User: The target is a bacterial DUF4242 domain-containing protein.

Target sequence: MPKYLIEREIPGAGKLTAEELRGISQQSCSVLNRLGPGIQWIQSYVTGDKVYCVYIAPNEALIRQHAEEGGFPANRISEVTAVIDPATAG

Starting nanobody, numbered sequentially along the chain: EVQLVESGGGLVQPGGSLRLSCAASGFTFFVSYLSWVRQAPGKGLEWVATIEPLGVGTDYVDSVKGRFTISRDNAKKSLYLQMNSLRAEDTAVYYCAKVALIRGRLYIEYRGQGTLVTVSS

Structure prediction before any mutation:
């Protein structure tokens, strides 16, 4: 299944409290449970005004449905074609 | 615990204006779909307006378009309904609601106790 990187513009994301982050996570998981096992949230990186999310899903449409039902922006959705790290160098 | 507390209702003459407020707590406000719904005396519940998360999009029942404006303040966790050019048919108890979008349809998850709006001469 393809891997996707989703960019979400959320002003002030870097100042969200642990309780708020838990609430967002619970909302995401609730939607994922409803959509079924074909879409998987891997992890997210919360920065100052943007959140970067990594998902595995069969297509972009399901990524957009999760975003819509969860109340999350999906400003850019990119299919991940490769993952590299220091081991790739040698 | 989810709480939704409406205020701003009252008696107003036809053609008048009111601004309803809703204070929310106990859930992640800025990612939530929110609606105003109303119930006229002896009638069923009628959807009035919905606002998308972060305030991006709004939608209204045809009978209130151009007269009512839904808005939200995510910092204050508050939802508003500005009602202008009020008519007798707008008389109802107005409820603030947290709604879920599921497969293109909105479902009420929680609503408050409501605030009464009476439009009468």
């Amino acid at each position: 299944m393809p891997k996707y990187l989703i960019e979400r513009e959320i002003p002030g994301a870097g100042k969200l409290t642990a309780e708020e982050l838990r609430g967002i996570s619970q909302q995401s998981c609730s939607v994922l449970n409803r959509l079924g096992p074909g879409i998987q949230w891997i992890q997210s990186y919360v920065t100052g005004d943007k959140v970067y999310c990594v998902y595995i899903a069969p297509n972009e449409a399901l990524i957009r449905q999760h975003a819509e039902e969860g109340g999350f922006p999906a400003n850019r959705i990119s299919e991940v074609t490769a993952v590299i790290d220091p081991a790739t160098a040698g | 615990e989810v709480q939704l507390v409406e205020s701003g209702g009252g008696l107003v003459q036809p053609g008048g204006s009111l601004r309803l407020s809703c204070a929310a707590s106990g859930f992640t406000f800025f990612v939530s779909y929110l609606s105003w719904v109303r119930q006229a005396p002896g009638k069923g519940l009628e959807w009035v307006a919905t606002i998308e998360p972060l305030g991006v999009g709004t939608d209204y029942v045809d009978s209130v378009k151009g007269r009512f404006t839904i808005s939200r303040d995510n910092a204050k966790k508050s939802l508003y309904l500005q009602m202008n050019s009020l008519r007798a048919e707008d008389t109802a108890v107005y409820y603030c609601a947290k709604v879920a979008l599921i497969r293109g349809r909105l479902y009420i998850e929680y609503r408050g106790q409501g605030t009464l709006v009476t439009v009468s001469s």

Model: All structures and binding outcomes here are computed predictions about the interface, with no experiments behind them.

User: The first round makes two swaps in the binder, Y33→H in CDR1 and R103→S in CDR3. What happens?

Model: The pair is predicted to bind worse, so the starting design remains the parent, the one each round builds on. H33 keeps tyrosine's hydrogen bond to the backbone of target E68, but the smaller ring no longer rests against that residue. S103 preserves the backbone hydrogen bond to target E69. The lost packing may be the cost, though the swaps are not separated here.

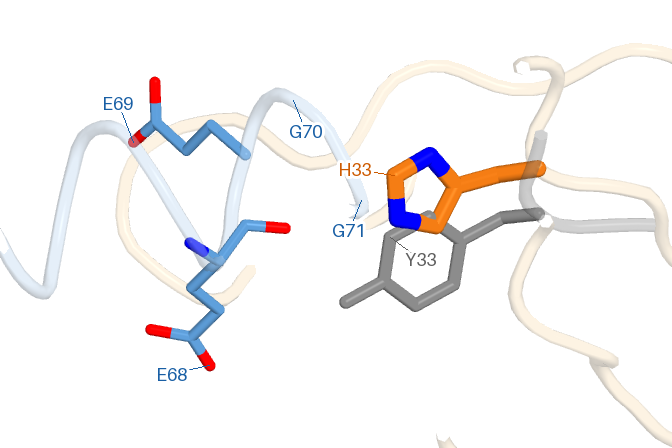
Y33→H beside target E68 to G71, with the old side chain gray, the new one orange and target residues blue. Here and below, any dashes link polar atoms that lie close in one sampled model; the text goes by what most predictions agree on, which may be fewer bonds.

User: What about P53→A and L54→I in CDR2?

Model: This variant underperforms in silico and is dropped. A53 meets target G71 as proline does, I54 adds target I10 to leucine's contact with P73, and binder Y33 also reaches G71. These contacts do not explain the decline.

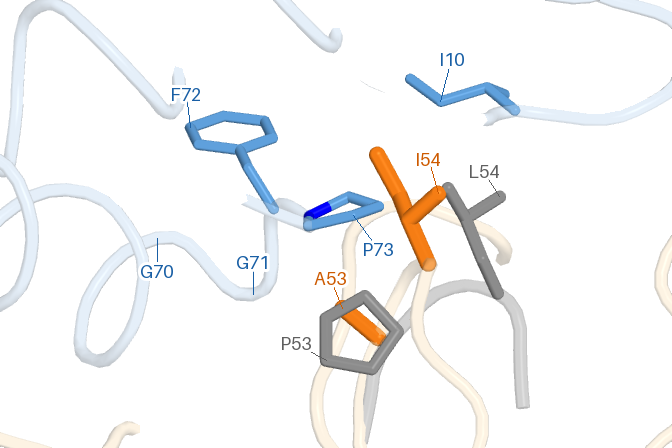
P53→A and L54→I near target I10, G71 and P73, with the old binder laid onto the new pose.

User: And P53→Y with L101→Y in CDR3?

Model: They are predicted to diminish binding sharply, and the parent stays. In the parent, P53 lies against target G71 and L101 against target E68. The variant cannot be placed reliably on the target, so its contacts are unknown. Tyrosine may be too bulky for proline's spot, but neither swap is isolated.

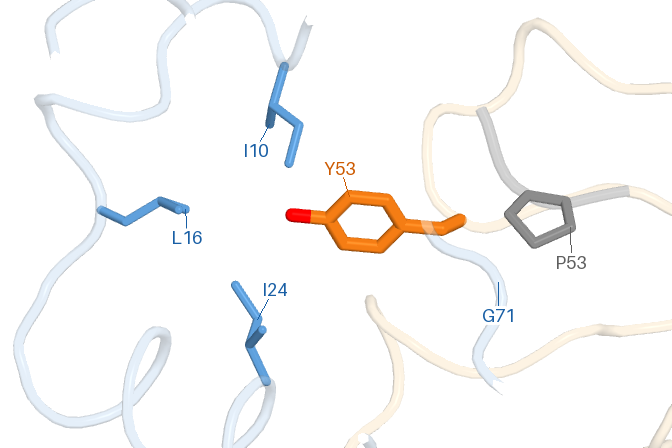
P53→Y with target I10, L16, I24 and G71.

User: How does Y33→F fare alone?

Model: It is predicted to boost binding and gives the new parent. Without the hydroxyl, the ring gives up its hydrogen bond and packing at target E68 and settles against E69, G70 and G71. Glycines leave backbone exposed, which plausibly suits a flat, nonpolar ring. Binder V31 gains a backbone hydrogen bond to target Q27, while binder L54 and V56 reach target F72 and P73, respectively. Binder L101 loses its contact with E68.

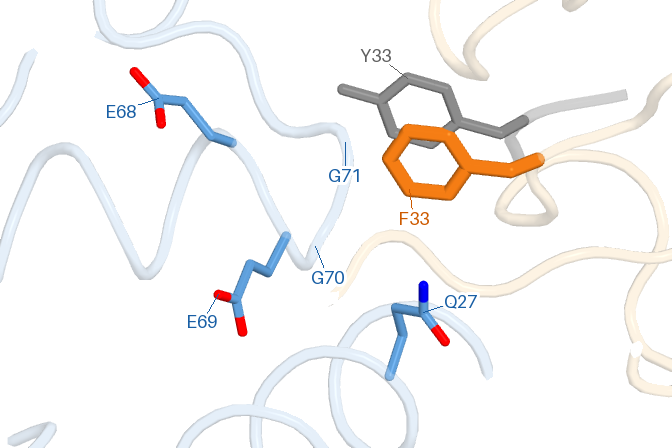
Y33→F beside target Q27 and E68 to G71.

User: What does V31→Q in CDR1 do?

Model: It is computed to be strongly unfavorable, so valine stays. V31 nestles against G23, I24 and Q27 on a target helix and bonds to Q27 through its backbone. Glutamine loses that bond and only grazes target I24, Q27 and G70. The new contacts of binder L54 and V56 also disappear, suggesting that a longer, polar side chain unsettles the neighboring loop too.

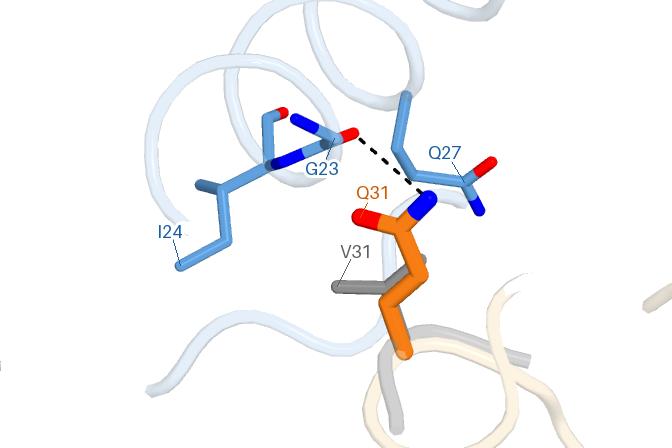
V31→Q next to target G23, I24 and Q27.

User: Next is L54→F in CDR2 with A100→L in CDR3.

Model: The pair outperforms the parent in silico, and both swaps carry forward. L54 touches target F72 and P73, whereas F54 also reaches I10 and I24, covering more of a hydrophobic patch. Neither alanine nor leucine at binder position 100 makes a stable target contact. The larger ring is a plausible explanation, but an indirect contribution from L100 cannot be excluded.

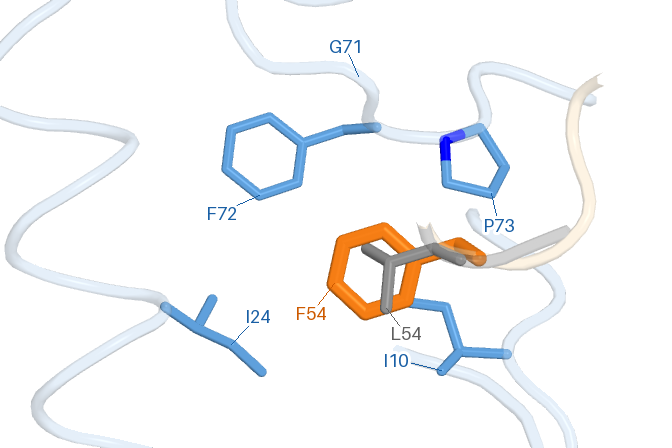
L54→F among target I10, I24, F72 and P73.

User: What if R103→S is made by itself?

Model: It is predicted to be harmless, with no real gain, so the parent keeps arginine. Either residue bonds to target E69 through its backbone, which may be why the side chain matters little. Binder T28 and F30 lose contact with target G23 and L16, respectively, at no evident cost. This points toward Y33→H as the first round's problem, although the parent differs.

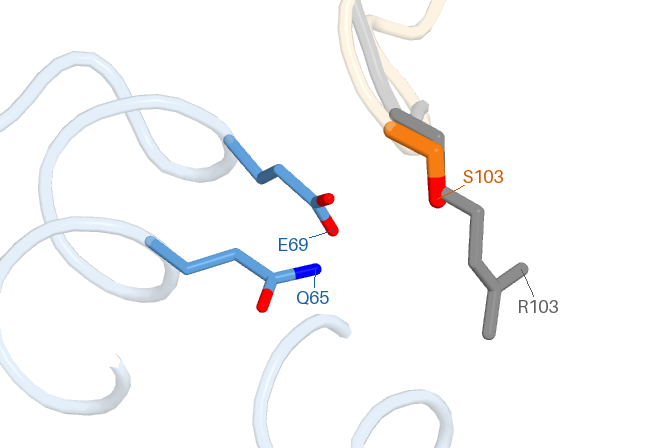
R103→S near target Q65 and E69.

User: How about F30→V and V31→N, both in CDR1?

Model: Together they are predicted to be harmful, and neither is kept. The smaller V30 holds on to target L16 and E20 but loses I24. N31 still touches I24 and bonds to the backbone of target G23, yet gives up valine's packing and backbone bond at Q27. Both swaps remove nonpolar surface facing this helix, so either could contribute.

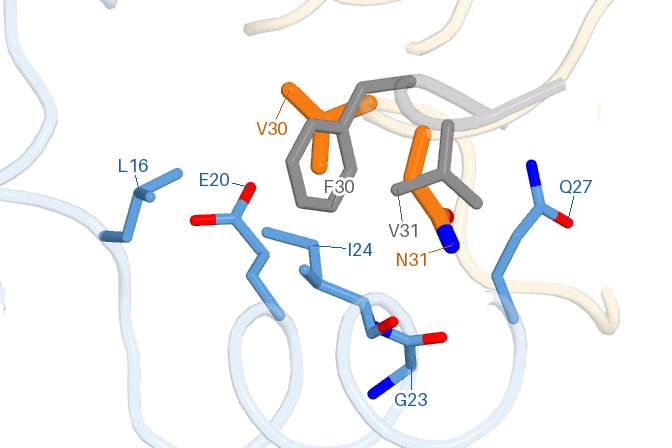
F30→V and V31→N beside target L16, E20, G23, I24 and Q27.

User: What comes of E52→R and G55→T in CDR2?

Model: This design is predicted to bind better and becomes the parent. Neither old residue engages the target consistently. R52 now forms a salt bridge with target E68, while T55 just brushes target P73. Replacing a negative charge with a positive one near a glutamate makes chemical sense, although the gain belongs to the pair.

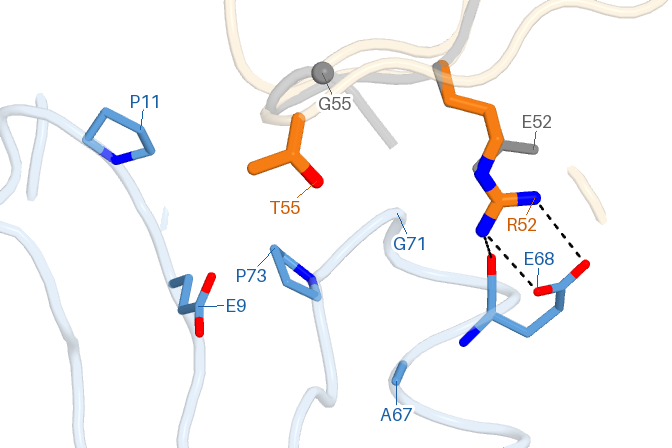
E52→R and G55→T with target residues including E68, G71 and P73.

User: And L101→F with R103→K in CDR3?

Model: The change is computed to be neutral, leaving the parent in place. L101 by now contacts target E68 and E69, while F101 contacts only E68. K103 retains the backbone bond to E69. Binder R52 loses its salt bridge, so either that bridge is not essential or something else compensates.

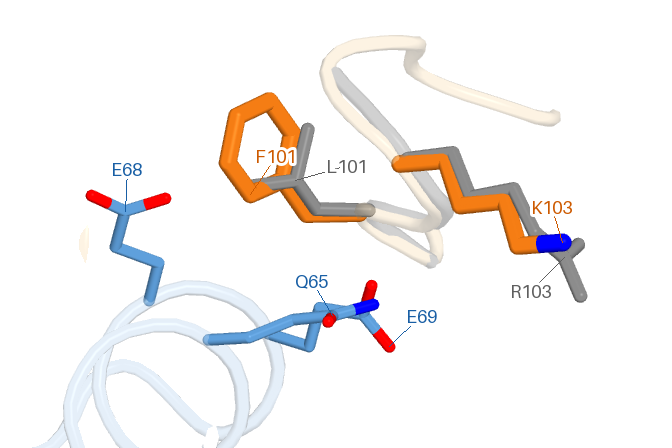
L101→F and R103→K near target Q65, E68 and E69.

User: In the same loop, what do L101→Y and I102→N do?

Model: They are predicted to diminish binding and are discarded. Y101 keeps leucine's contacts and adds a hydrogen bond to target E68, plus one from its backbone to target R34. However, I102 lies against R34, whereas N102 only skims R34 and E69. The lost packing may outweigh the new bonds, which must compete with water.

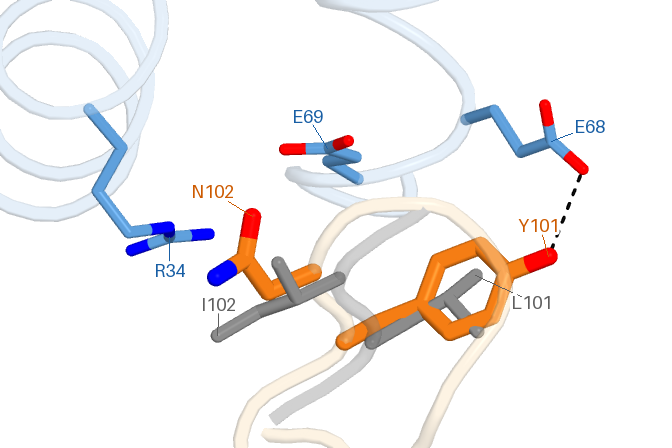
L101→Y and I102→N beside target R34, E68 and E69.

User: What about L34→M in CDR1 and G57→I in CDR2?

Model: The combination is predicted to be helpful, and both swaps join the parent. Neither position has a lasting target contact before or after, so contacts offer no explanation. An effect on loop shape or the binder's internal packing is possible.

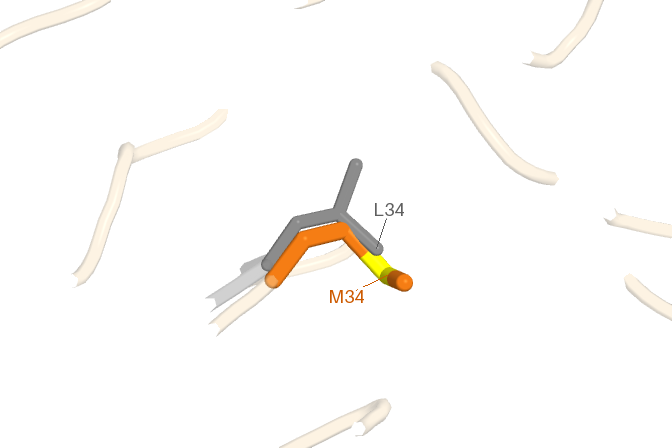
L34→M, with no target residue close enough to be drawn.

User: How does the round with V31→N and P53→S go?

Model: It underperforms in silico by a wide margin, and the parent stands. N31 keeps the backbone bond to target Q27 and adds a bond to the backbone of G23, but loses valine's packing against I24 and Q27. S53 likewise trades proline's packing at target G71 for a hydrogen bond to its backbone. Binder T28 and F33 lose touch with target G23 and E69, respectively. Polar bonds seem a poor substitute for close fit here.

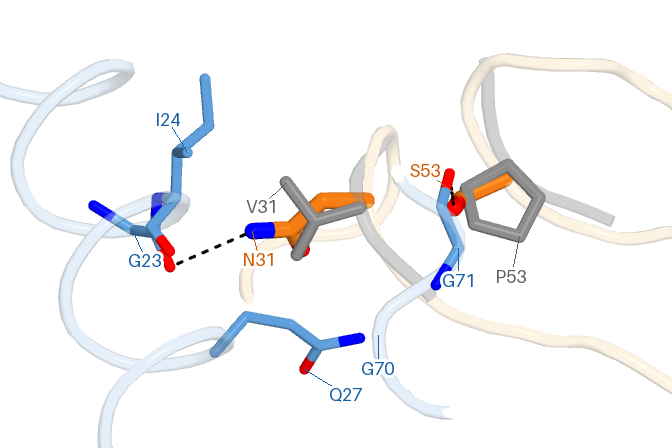
V31→N and P53→S near target G23, I24, Q27 and G71.

User: Next come F33→E and L101→I.

Model: These are predicted to be very harmful and are not kept. E33 has no consistent contact where phenylalanine covers target E69 to G71, and I101 reduces leucine's packing to glancing contacts with target R34, E68 and E69. Binder F30 also loses target L16. A bond from binder R52 to the E68 backbone and closer contact between binder T55 and target P73 do not compensate. Losing the ring and adding negative charge near two target glutamates could both hurt.

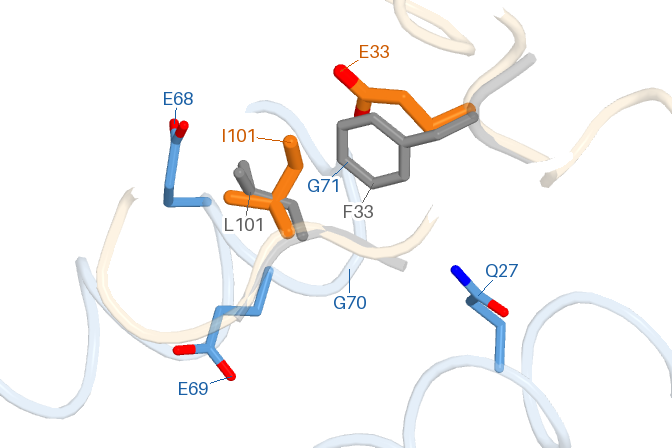
F33→E and L101→I beside target Q27 and E68 to G71.

User: What is the effect of F30→Y alone?

Model: It is computed to be unfavorable, so phenylalanine stays. Tyrosine keeps target L16 and I24 but loses E20, even as binder T55 settles against target P73. The only chemical addition is a hydroxyl, which may fit poorly at this largely nonpolar spot.

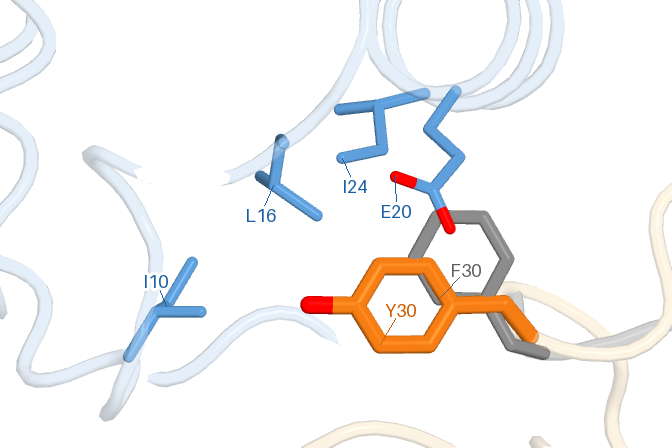
F30→Y among target I10, L16, E20 and I24.

User: And F33→W with F54→L?

Model: The variant is predicted to bind much worse, so the parent is unchanged. W33 bonds to the backbone of target E69 but packs only against G71, where phenylalanine spans three residues. L54 retains target F72 and loses I10, I24 and P73. Although binder V31 gains target G23, both swapped positions cover less of the target, and either may drive the decline.

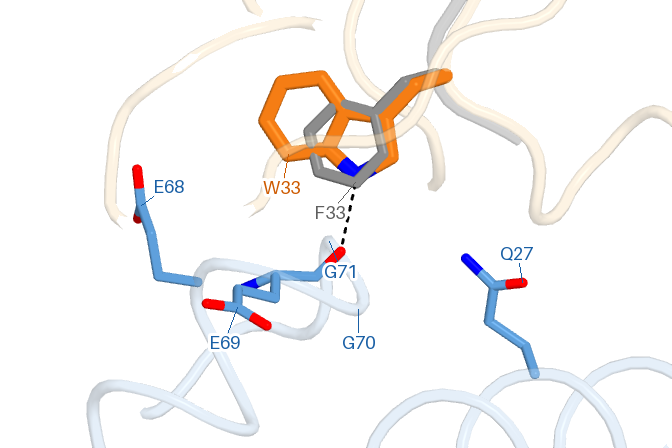
F33→W next to target Q27 and E68 to G71.

User: What does V31→N do by itself?

Model: It is predicted to diminish binding greatly, and valine is retained. Asparagine again bonds to the backbone of target G23 and keeps its own backbone bond to Q27, while losing the packing against I24 and Q27. This swap is thus enough for a large predicted loss without P53→S. Together with the glutamine result, it suggests that the position needs a compact, nonpolar side chain.

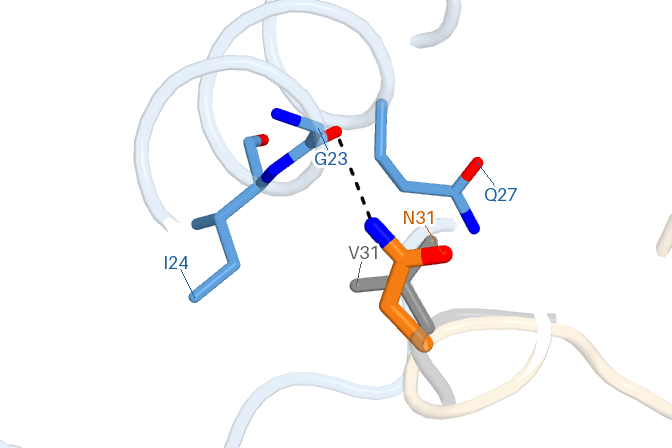
V31→N beside target G23, I24 and Q27.

User: Which design is best overall?

Model: It is the parent carrying Y33→F, L34→M, E52→R, L54→F, G55→T, G57→I and A100→L. It is predicted to bind far better than the start, and its interface is modelled with confidence.

Final sequence: EVQLVESGGGLVQPGGSLRLSCAASGFTFFVSFMSWVRQAPGKGLEWVATIRPFTVITDYVDSVKGRFTISRDNAKKSLYLQMNSLRAEDTAVYYCAKVLLIRGRLYIEYRGQGTLVTVSS

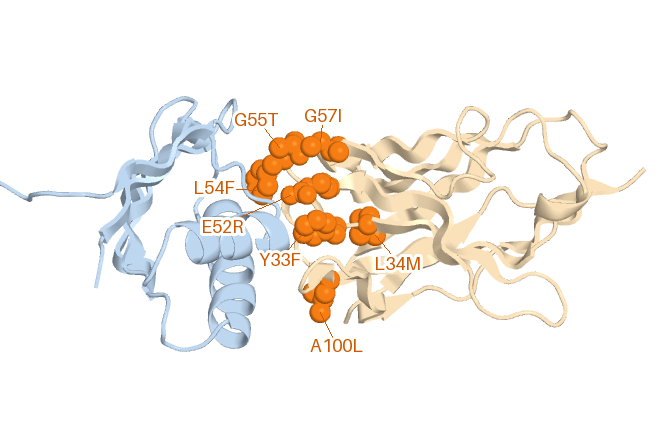
The whole final complex, with the target pale blue, the binder pale orange and side chains that differ from the start as orange spheres.

User: What does this target want from a binder?

Model: The predictions favor closely fitted, nonpolar side chains in CDR1 and CDR2. Binder F30 covers target L16, E20 and I24, while the small V31 fits against I24 and Q27 and bonds to Q27 through its backbone. Phenylalanine is the preferred residue among those tried at binder position 33, lying over target E69 to G71. Binder P53 meets G71, and binder F54 spans target I10, I24, F72 and P73.

Around that core, the favored design pairs binder R52 with target E68, though the salt bridge appears dispensable. Binder L101 lies against target E68 and E69, and binder I102 against target R34. Binder position 103 bonds to E69 through its backbone and tolerates serine or lysine. Binder M34, T55, I57 and L100 arrive in favorable pairs, but their individual roles are unresolved.

The predictions argue against amide side chains at binder position 31 and ring hydroxyls at 30 or 33. Less directly, paired swaps argue against an acid at 33 or replacing P53 or I102. Above all, they disfavor giving up snug packing for an extra hydrogen bond.